An arginine in a loop of the target, an ASCH domain-containing protein from Alphaproteobacteria, was the focus of the starting antibody Fv's VH contacts, while VL lay along a nearby strand and helix. All structures and binding outcomes here were computed, and none was measured.

Target sequence: MKSGKKDIELRLYDDKRKLIQIGDMIEFANFSDSRNTFCAEVVALHRAADFASLCQKIDCRRAGMESPEELIKVLAEFYPAERQKEFGVVGIEVKREE

Starting Fv: VH: EVKLEESGGGLVQPGGSMKLSCATSGFTFNDYAMDWVRQSPEKGLEWVAEIGNKKYNGATYYAESVKGRFTISRDDSKRRVYLQMNTLRAEDTGIYYCTGGDYEDRYFDYWGQGTLVTVSA VL: DVVMTQTPLSLPVSLGNQASISCRSSQSRLNSNGEYIVHWYLQKPGQSPKLLIYKVSNRASGVPDRFSGSGSGTDFTLKISRVEAEDLGVYFCSQGNGSSVTFGSGTKLEIK

Structure prediction before any mutation:
Amino acid sequence: MKSGKKDIELRLYDDKRKLIQIGDMIEFANFSDSRNTFCAEVVALHRAADFASLCQKIDCRRAGMESPEELIKVLAEFYPAERQKEFGVVGIEVKREE
Amino acid sequence: EVKLEESGGGLVQPGGSMKLSCATSGFTFNDYAMDWVRQSPEKGLEWVAEIGNKKYNGATYYAESVKGRFTISRDDSKRRVYLQMNTLRAEDTGIYYCTGGDYEDRYFDYWGQGTLVTVSA
Amino acid sequence: DVVMTQTPLSLPVSLGNQASISCRSSQSRLNSNGEYIVHWYLQKPGQSPKLLIYKVSNRASGVPDRFSGSGSGTDFTLKISRVEAEDLGVYFCSQGNGSSVTFGSGTKLEIK
């Protein structure tokens, strides 16, 4: 499924994200309705030192990127390397609630 | 000074109708989602309805207990919020607060003083 | 349906002592940034509720730093490090759940 292929969200593993637990329900907005059109359950937390290392653990297409090179480049714009080194990173794997 | 003043409450029979109004001032009304929250001794605080601002196309949301019976609306030019309540039931009795708050994270920064609605045979 | 369970329902405390109020959600909810959508309110006698803490740990404007919030998953705590007379009232937690909001039943803080 093209629109449902992305099931891993990428973040720094900062103090706020360290609180996330398996079983938590994350609400996602879509473009046409800004208030939380669906929920997804956290089923796994994929930790790594940086996004380059994360790409060795997960298929980057699950995070909505065509290649590891694209993923690393795009996320460096939001999360500079020194921030990745400070906190580490996390791929938050979710399963859509029906 | 932020002010939210509810009005329109009172005594009404089951099956009746009532319209609440909320006059607001002292904040940028168009930046806030506006809600009604009610309070009773039996159920405590209970969220009732929300209407988003223009950024969210005035989207409306209702608690399951009031869907189909209550209608929230806003008049941005007058900075007012309304709650039309139809087919009232005893369990709708309570103090109704008008609130302004955050649309995305659903917390309420501003609260009025409340207006009492009593639904009694 | 999500239920927010507060404990205790009544909390007598001596002035100057710490108070701790618990709120448990039957199902956690996070916004798209991975932040829990749990908030705290105080309703002083004869007044409407007032926001104290939003998104677990952020103090609302004008709230003294003796109020702090913490928690994760389904378990959340509000602490008052040194209770003052002005802190009397009923404390409510809430959680955002999709299009709706669920409040806890309240904890009445009483001075011994």

Numbering is sequential along each chain, and residues without a VH or VL label belong to the target. At the start, VH Glu50 formed a salt bridge with Arg35, which was also flanked by VH Tyr61, Tyr103 and Arg106. CDR-L1 paired backbone to backbone with Met25 and Glu27. Each step edited the working design, the best one up to that point.

## Step 1: VL 29, 35 and 99

Binding-wise, the VL Arg29Gln, Glu35Pro and Ser99Arg variant was predicted to be severely impaired. It had no reliable pose, and the edits were dropped. In CDR-L1, VL Arg29 had formed a salt bridge with Glu27, and VL Glu35 with Lys16. In CDR-L3, VL Ser99 had made a backbone hydrogen bond to Arg35. Removing those charges, constraining a loop with proline or bringing a positive charge near Arg35 could each have hurt.

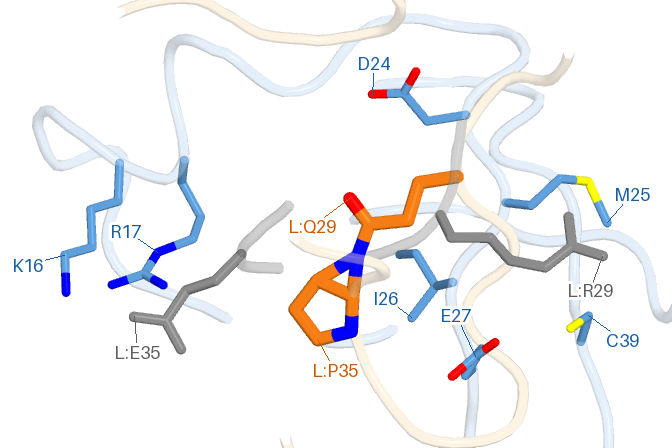
VL Arg29Gln and Glu35Pro laid onto the earlier pose near Lys16, Glu27 and Cys39, with old side chains gray, new ones orange and target residues blue. Only one of the repeated predictions is pictured each time, with dashes for its possible hydrogen bonds; the discussion ignores those that don't recur across predictions.

## Step 2: VL 37, 58 and 97

With VL Ile37Leu, Asn58Asp and Asn97Ala, predicted binding was stronger than that of the working design, and all three were carried forward. VL Asn58 in CDR-L2 had no stable contact, whereas aspartate formed a salt bridge with Lys16 on the helix. VL positions 37 and 97 only grazed Glu27 before and after, and VH Tyr103 lost its backbone hydrogen bond to Arg35. The new charge pair was the most visible explanation, though it was not tested alone.

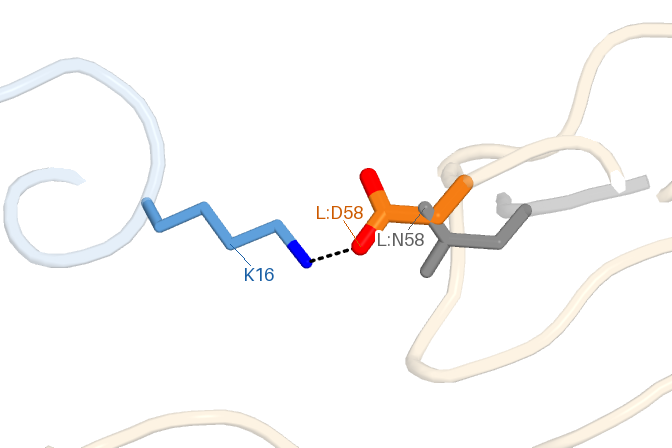
VL Asn58Asp beside target Lys16.

## Step 3: VL 97 and 98

For VL Ala97Ser and Gly98Leu, the computed call was better, and both joined the working design. The serine added a hydrogen bond to Glu27, which alanine had hardly reached. The leucine kept glycine's backbone bond to Glu27, added one to Arg35, and rested against Glu27, Ala29 and Thr37. VL Ser99 also gained a backbone bond to Glu27, and VH Tyr103 recovered its bond to Arg35. Together, a small hydroxyl and a larger nonpolar side chain appeared to seat CDR-L3 more fully.

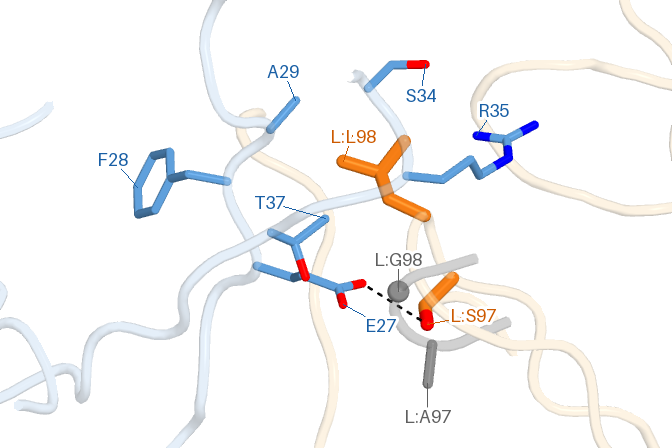
VL Gly98Leu and Ala97Ser near Glu27, Ala29, Arg35 and Thr37, with the old binder laid onto the new pose.

## Step 4: VL 32 and 33

Given VL Ser32Asn and Asn33Asp, the binder was predicted to perform like the working design, which was retained. VL Asn32 kept the serine's backbone bond to Arg11 and its contact with Phe28. VL Asp33 turned a hydrogen bond with Arg11 into a salt bridge and preserved the backbone bond to Arg17. Charging a contact that already existed may have added little once the cost of shedding water was paid.

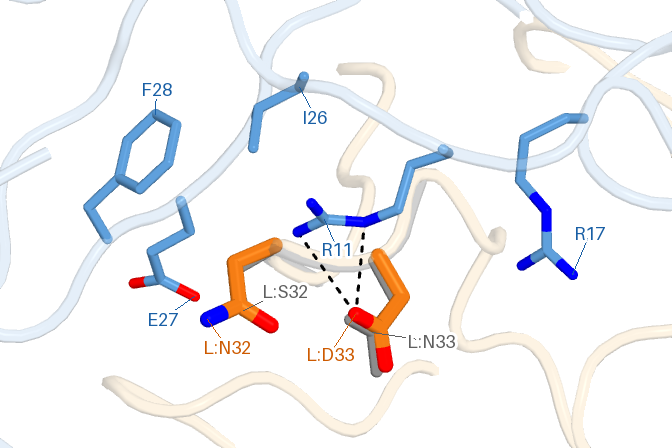
VL Ser32Asn and Asn33Asp near Arg11, Arg17 and Phe28.

## Step 5: VL 29 and 30

Predicted binding of the VL Arg29Tyr and Leu30Tyr variant was badly impaired, so it was set aside. No dependable pose emerged. VL Arg29 had paired with Glu27 and touched Cys39. VL Leu30 had nestled against Ile20, Asp24 and Ile26 while its backbone bonded to Met25 and Glu27. Bulky rings may have crowded this strand pairing, and the arginine's charge was lost as well.

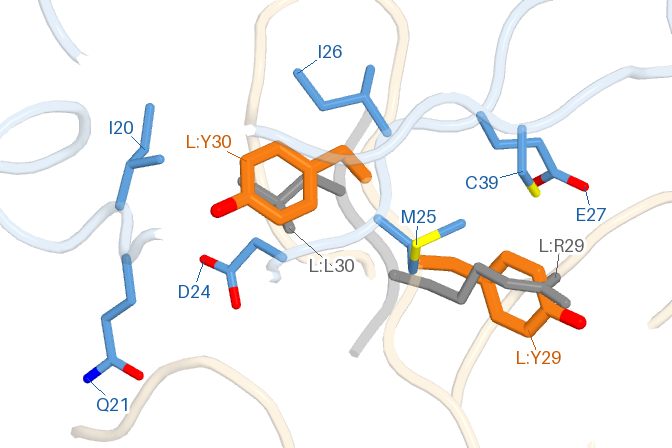
VL Leu30Tyr and Arg29Tyr laid onto the earlier pose near Ile20, Met25, Ile26 and Glu27.

## Step 6: VL 34 and 96

The VL Gly34Leu and Gly96Ala variant was modelled as binding more weakly than the working design and was not kept. VL Gly34 had only skimmed the target, while leucine pressed against Arg11, Ile20 and Ile26. VL position 96 made no lasting contact in either form. However, VL Asn33 lost its hydrogen bond to Arg11, VL Lys55 its backbone bond to Lys16, and VL Arg29 its contact with Cys39. The added bulk may have displaced neighbours, or either loop may have needed glycine's flexibility.

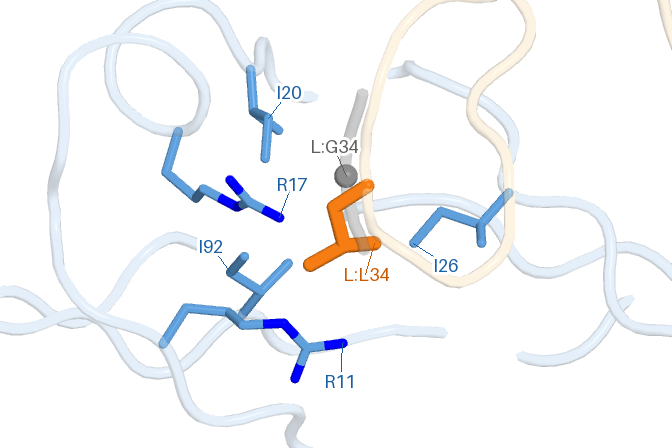
VL Gly34Leu near Arg11, Ile20 and Ile26.

## Step 7: VH 106 and VL 97

VH Arg106Trp with VL Ser97Asn drew a computed call of far worse, and neither was adopted. VH Arg106 in CDR-H3 had lain against Arg35 despite their like charges, but tryptophan found no steady contact. VL Asn97 gave up the serine's hydrogen bond to Glu27, and VH Tyr61 let go of Asp33. Both edits removed an interaction, so their shares of the loss remained unclear.

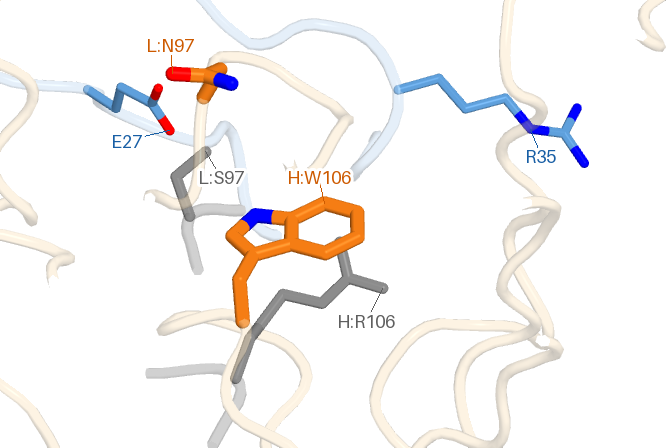
VH Arg106Trp and VL Ser97Asn with Arg35 and Glu27.

## Step 8: VL 58 and 97

With VL Asp58Asn and Ser97Asn, the binder was predicted to underperform the working design by a wide margin, and the edits were discarded. They took away the residues that had bridged to Lys16 and hydrogen-bonded to Glu27, and the variant could not be placed with confidence. Both asparagines had been present in the starting design, so their effect probably depended on the other edits made since.

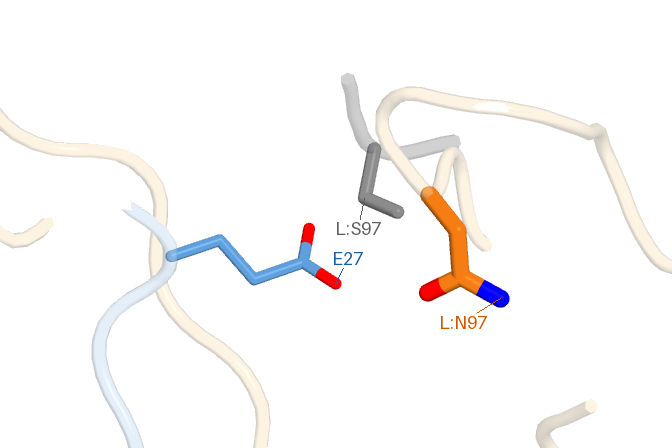
VL Ser97Asn beside Glu27.

## Step 9: VL 35

Binding-wise, VL Glu35Met came out impaired in the prediction, and the glutamate stayed. It had only brushed Lys16 and Arg17 in the working design, whereas methionine lay against Lys16. Closer contact therefore did not help. A negative charge near these basic residues probably mattered even without a steady salt bridge.

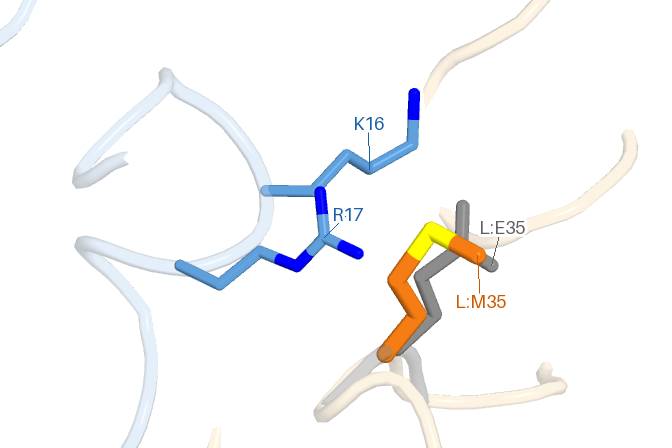
VL Glu35Met near Lys16 and Arg17.

## Step 10: VL 29 and 97

Expected binding of the VL Arg29Leu and Ser97Asn variant was much weaker than that of the working design, which stood. The variant had no trustworthy pose. Both original residues had engaged Glu27, the arginine by a salt bridge and the serine by a hydrogen bond. Disturbing them together may have left that carboxylate short of partners.

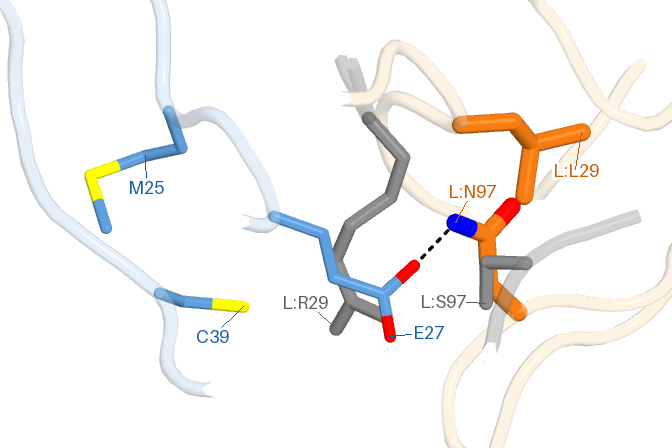
VL Arg29Leu and Ser97Asn near Met25, Glu27 and Cys39.

## Step 11: VL 56

For VL Val56Ala, the predicted call was better, and the edit entered the working design. Neither residue at this CDR-L2 position held a contact with the target. Elsewhere, VL Glu35 settled against Lys16 and VL Leu98 reached Phe28, although VL Lys55 came close to the like charge of Lys16. A smaller side chain may have let the neighbouring loops settle, but the contacts did not establish a cause.

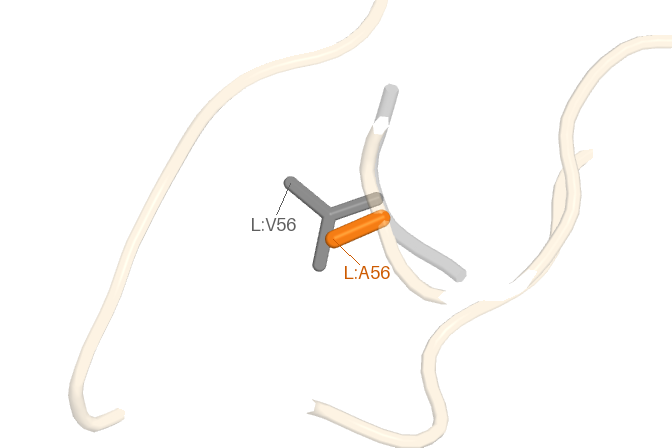
VL Val56Ala, with no target residue close enough to be drawn.

## Step 12: VH 103, VL 55 and VL 97

Carrying VH Tyr103Leu, VL Lys55Pro and VL Ser97Leu, the binder was modelled as falling far short of the working design and was rejected. VH Leu103 kept the backbone bond to Arg35 but lost the tyrosine's hydrogen bond to Ser34 and its packing against both residues. VL Pro55 removed a like charge near Lys16 but also a backbone bond to it. VL Leu97 could not replace the hydroxyl's bond to Glu27. A new salt bridge from VL Glu35 to Arg17 evidently did not compensate.

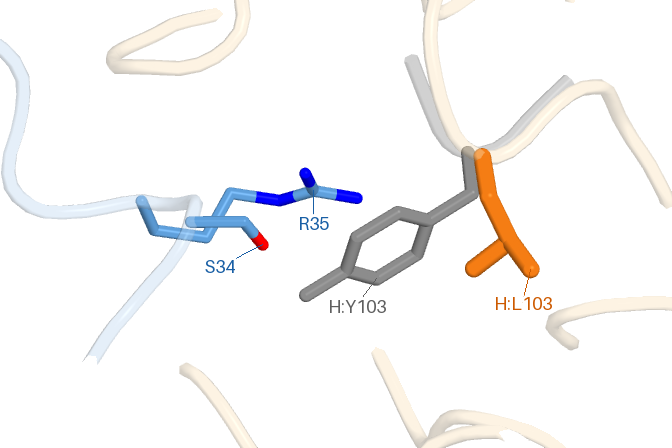
VH Tyr103Leu beside Ser34 and Arg35.

## Step 13: VH 106, VL 29 and VL 36

The VH Arg106Gln, VL Arg29Ile and VL Tyr36Phe variant had heavily impaired predicted binding and went no further. The glutamine lost hold of Arg35, and the isoleucine scarcely met Glu27, against which VL Arg29 had rested. VL Phe36 still contacted Leu19 and Asp24, but without a hydroxyl it lost the hydrogen bonds to the Leu19 backbone and Asp24. VL Ser28 and Ser72 also lost bonds to Met25 and Gln21, suggesting a wider loosening.

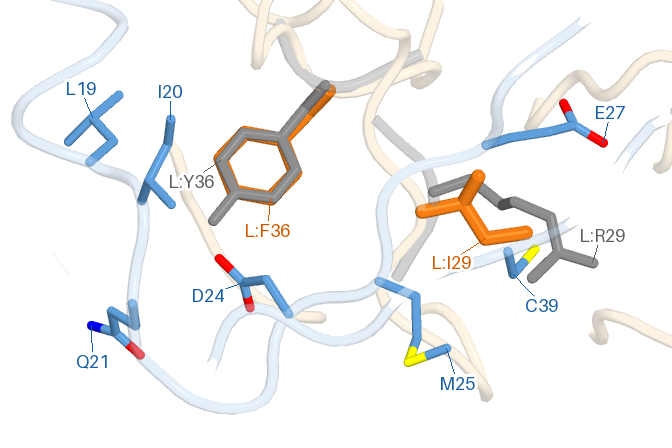
VL Tyr36Phe and Arg29Ile near Leu19, Asp24, Met25 and Glu27.

## Step 14: VH 106

With VH Arg106Ser alone, computed binding was far weaker than that of the working design, and the arginine was kept. Serine made no stable contact with Arg35. The salt bridge from VH Glu50 to Arg35 disappeared too, along with the VH Tyr61 bond to Asp33 and the VH Tyr103 packing against Ser34. Arginines can stack through their flat guanidinium groups, and such an arrangement may have held Arg35 in place for its other partners.

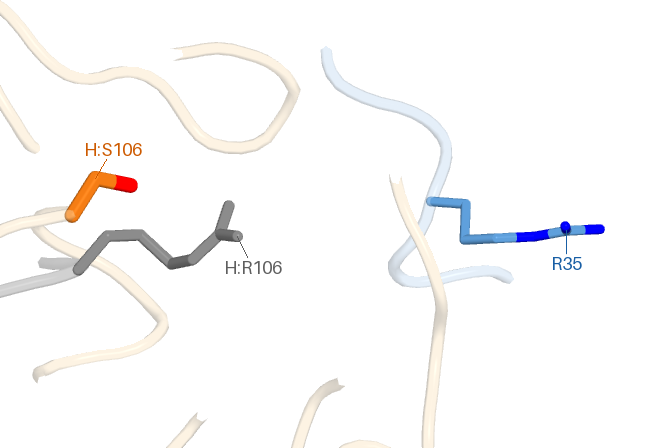
VH Arg106Ser beside Arg35.

## Step 15: VL 36, 57 and 97

For VL Tyr36Met, Ser57Pro and Ser97Met, the modelled call was much worse, and none was retained. VL Met36 barely reached Leu19, forfeiting the tyrosine's ring packing and hydrogen bonds. VL Met97 lost the bond to Glu27. VL Pro57 sat more closely against Lys16 than serine had, but that nonpolar contact apparently could not offset the losses.

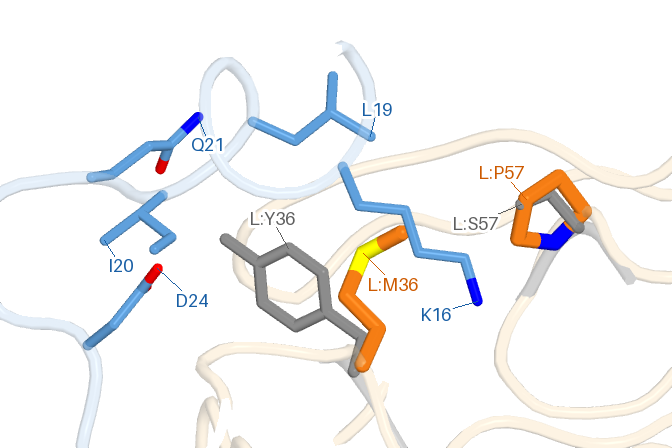
VL Tyr36Met and Ser57Pro near Lys16, Leu19 and Asp24.

## Step 16: VH 106 and VL 98

With VH Arg106Asn and VL Leu98Gly, the binder was expected to underperform the working design greatly, and both were dropped. The asparagine exchanged packing against Arg35 for a hydrogen bond to it, while VH Tyr103 lost its backbone bond there. Glycine retained the backbone bonds to Glu27 and Arg35 but no longer covered Glu27, Phe28, Ala29 and Thr37. Hydrogen bonds seemed a poor substitute for the side-chain packing removed at these two positions.

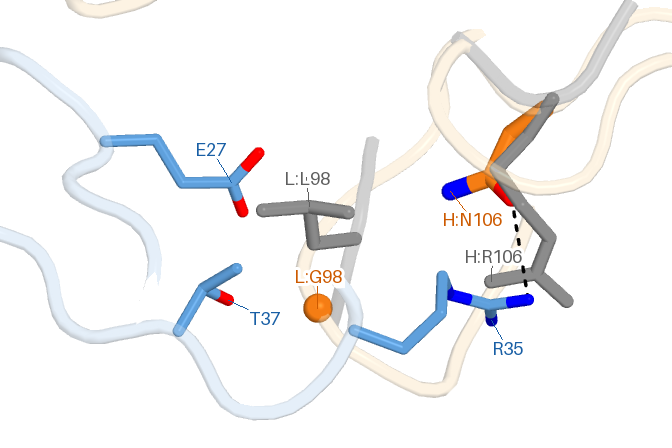
VL Leu98Gly and VH Arg106Asn near Glu27, Arg35 and Thr37, with the old binder laid onto the new pose.

## Step 17: VL 99

Binding-wise, the VL Ser99Asn variant was predicted to be impaired, leaving the working design unchanged. Serine had bonded to Glu27 through both backbone and side chain, whereas asparagine merely grazed Arg35. VH Arg106 and VL Arg29 gained salt bridges to Glu27, but VH Tyr61 lost its bond to Asp33 and VH Tyr103 its packing against Ser34. The compact hydroxyl probably fitted where a longer amide could not.

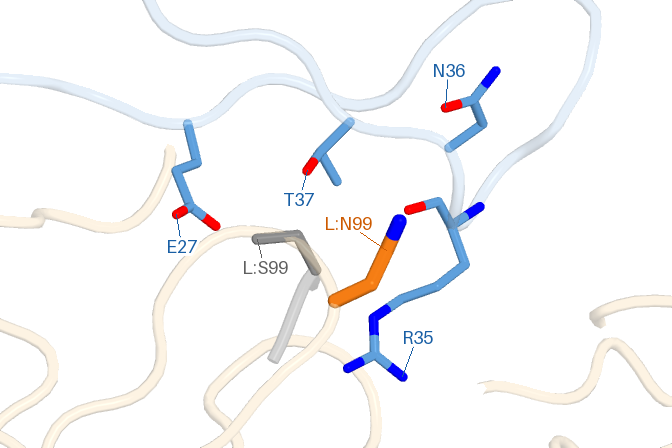
VL Ser99Asn near Glu27 and Arg35.

## Step 18: VH 106

With VH Arg106Gln alone, predicted binding was weaker than that of the working design, and the edit was not taken up. Glutamine made no steady target contact. VH Glu50 again lost its salt bridge to Arg35, while VH Tyr61 and Tyr103 lost bonds to Asp33 and Arg35. The drop was smaller than with serine, but removing the like charge again failed to help, consistent with the arginine organising this region.

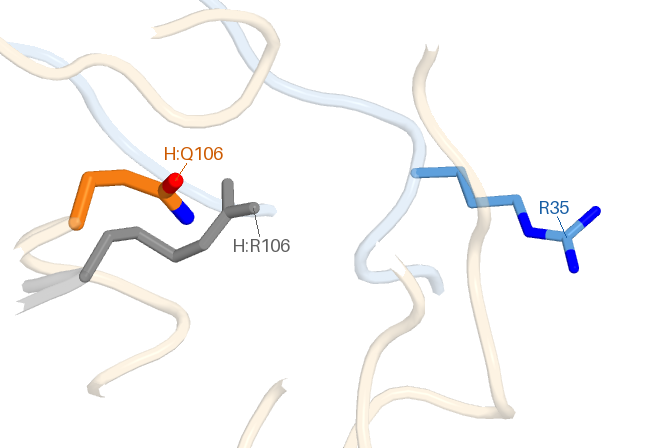
VH Arg106Gln beside Arg35.

## The final design

The best design overall came from step 11. It carried VL Ile37Leu, Val56Ala, Asn58Asp, Asn97Ser and Gly98Leu, with VH unchanged. Its predicted binding was far better than that of the start, and its interface was modelled with confidence.

Final Fv: VH: EVKLEESGGGLVQPGGSMKLSCATSGFTFNDYAMDWVRQSPEKGLEWVAEIGNKKYNGATYYAESVKGRFTISRDDSKRRVYLQMNTLRAEDTGIYYCTGGDYEDRYFDYWGQGTLVTVSA VL: DVVMTQTPLSLPVSLGNQASISCRSSQSRLNSNGEYLVHWYLQKPGQSPKLLIYKASDRASGVPDRFSGSGSGTDFTLKISRVEAEDLGVYFCSQGSLSSVTFGSGTKLEIK

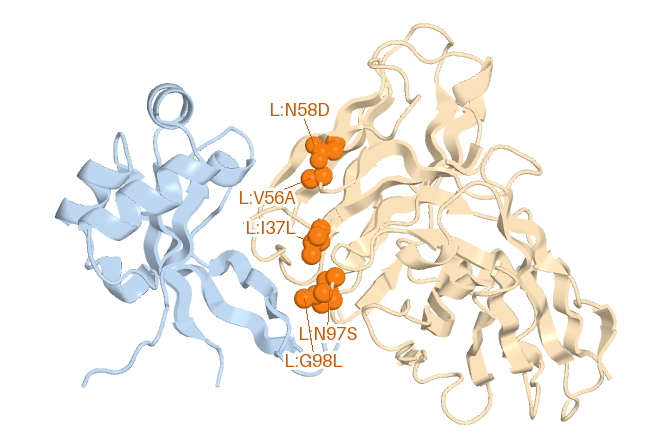
The whole final complex, with the target pale blue, the binder pale orange and side chains that differ from the start shown as orange spheres.

## What the target wanted

Around Arg35, the predictions favored an acid at VH 50, tyrosines at VH 61 and 103, and above all arginine at VH 106. At Glu27 they favored small hydroxyls at VL 97 and 99, with leucine at VL 98 covering the adjoining surface and arginine retained at VL 29. Along the strand and helix, the favored design kept VL Leu30 against Ile20 and Ile26, and VL Tyr36 bonded to Leu19 and Asp24. Lys16 suited acids at VL 35 and 58, and alanine was preferred to valine at VL 56.

Single edits supported the choices at VH 106 and VL 35, 56 and 99. The others rested on combined edits or on contacts alone. The predictions argued against replacing VH Arg106 merely because it faced a like charge, trading polar partners of Lys16 or Glu27 for nonpolar ones, and adding bulk within CDR-L1.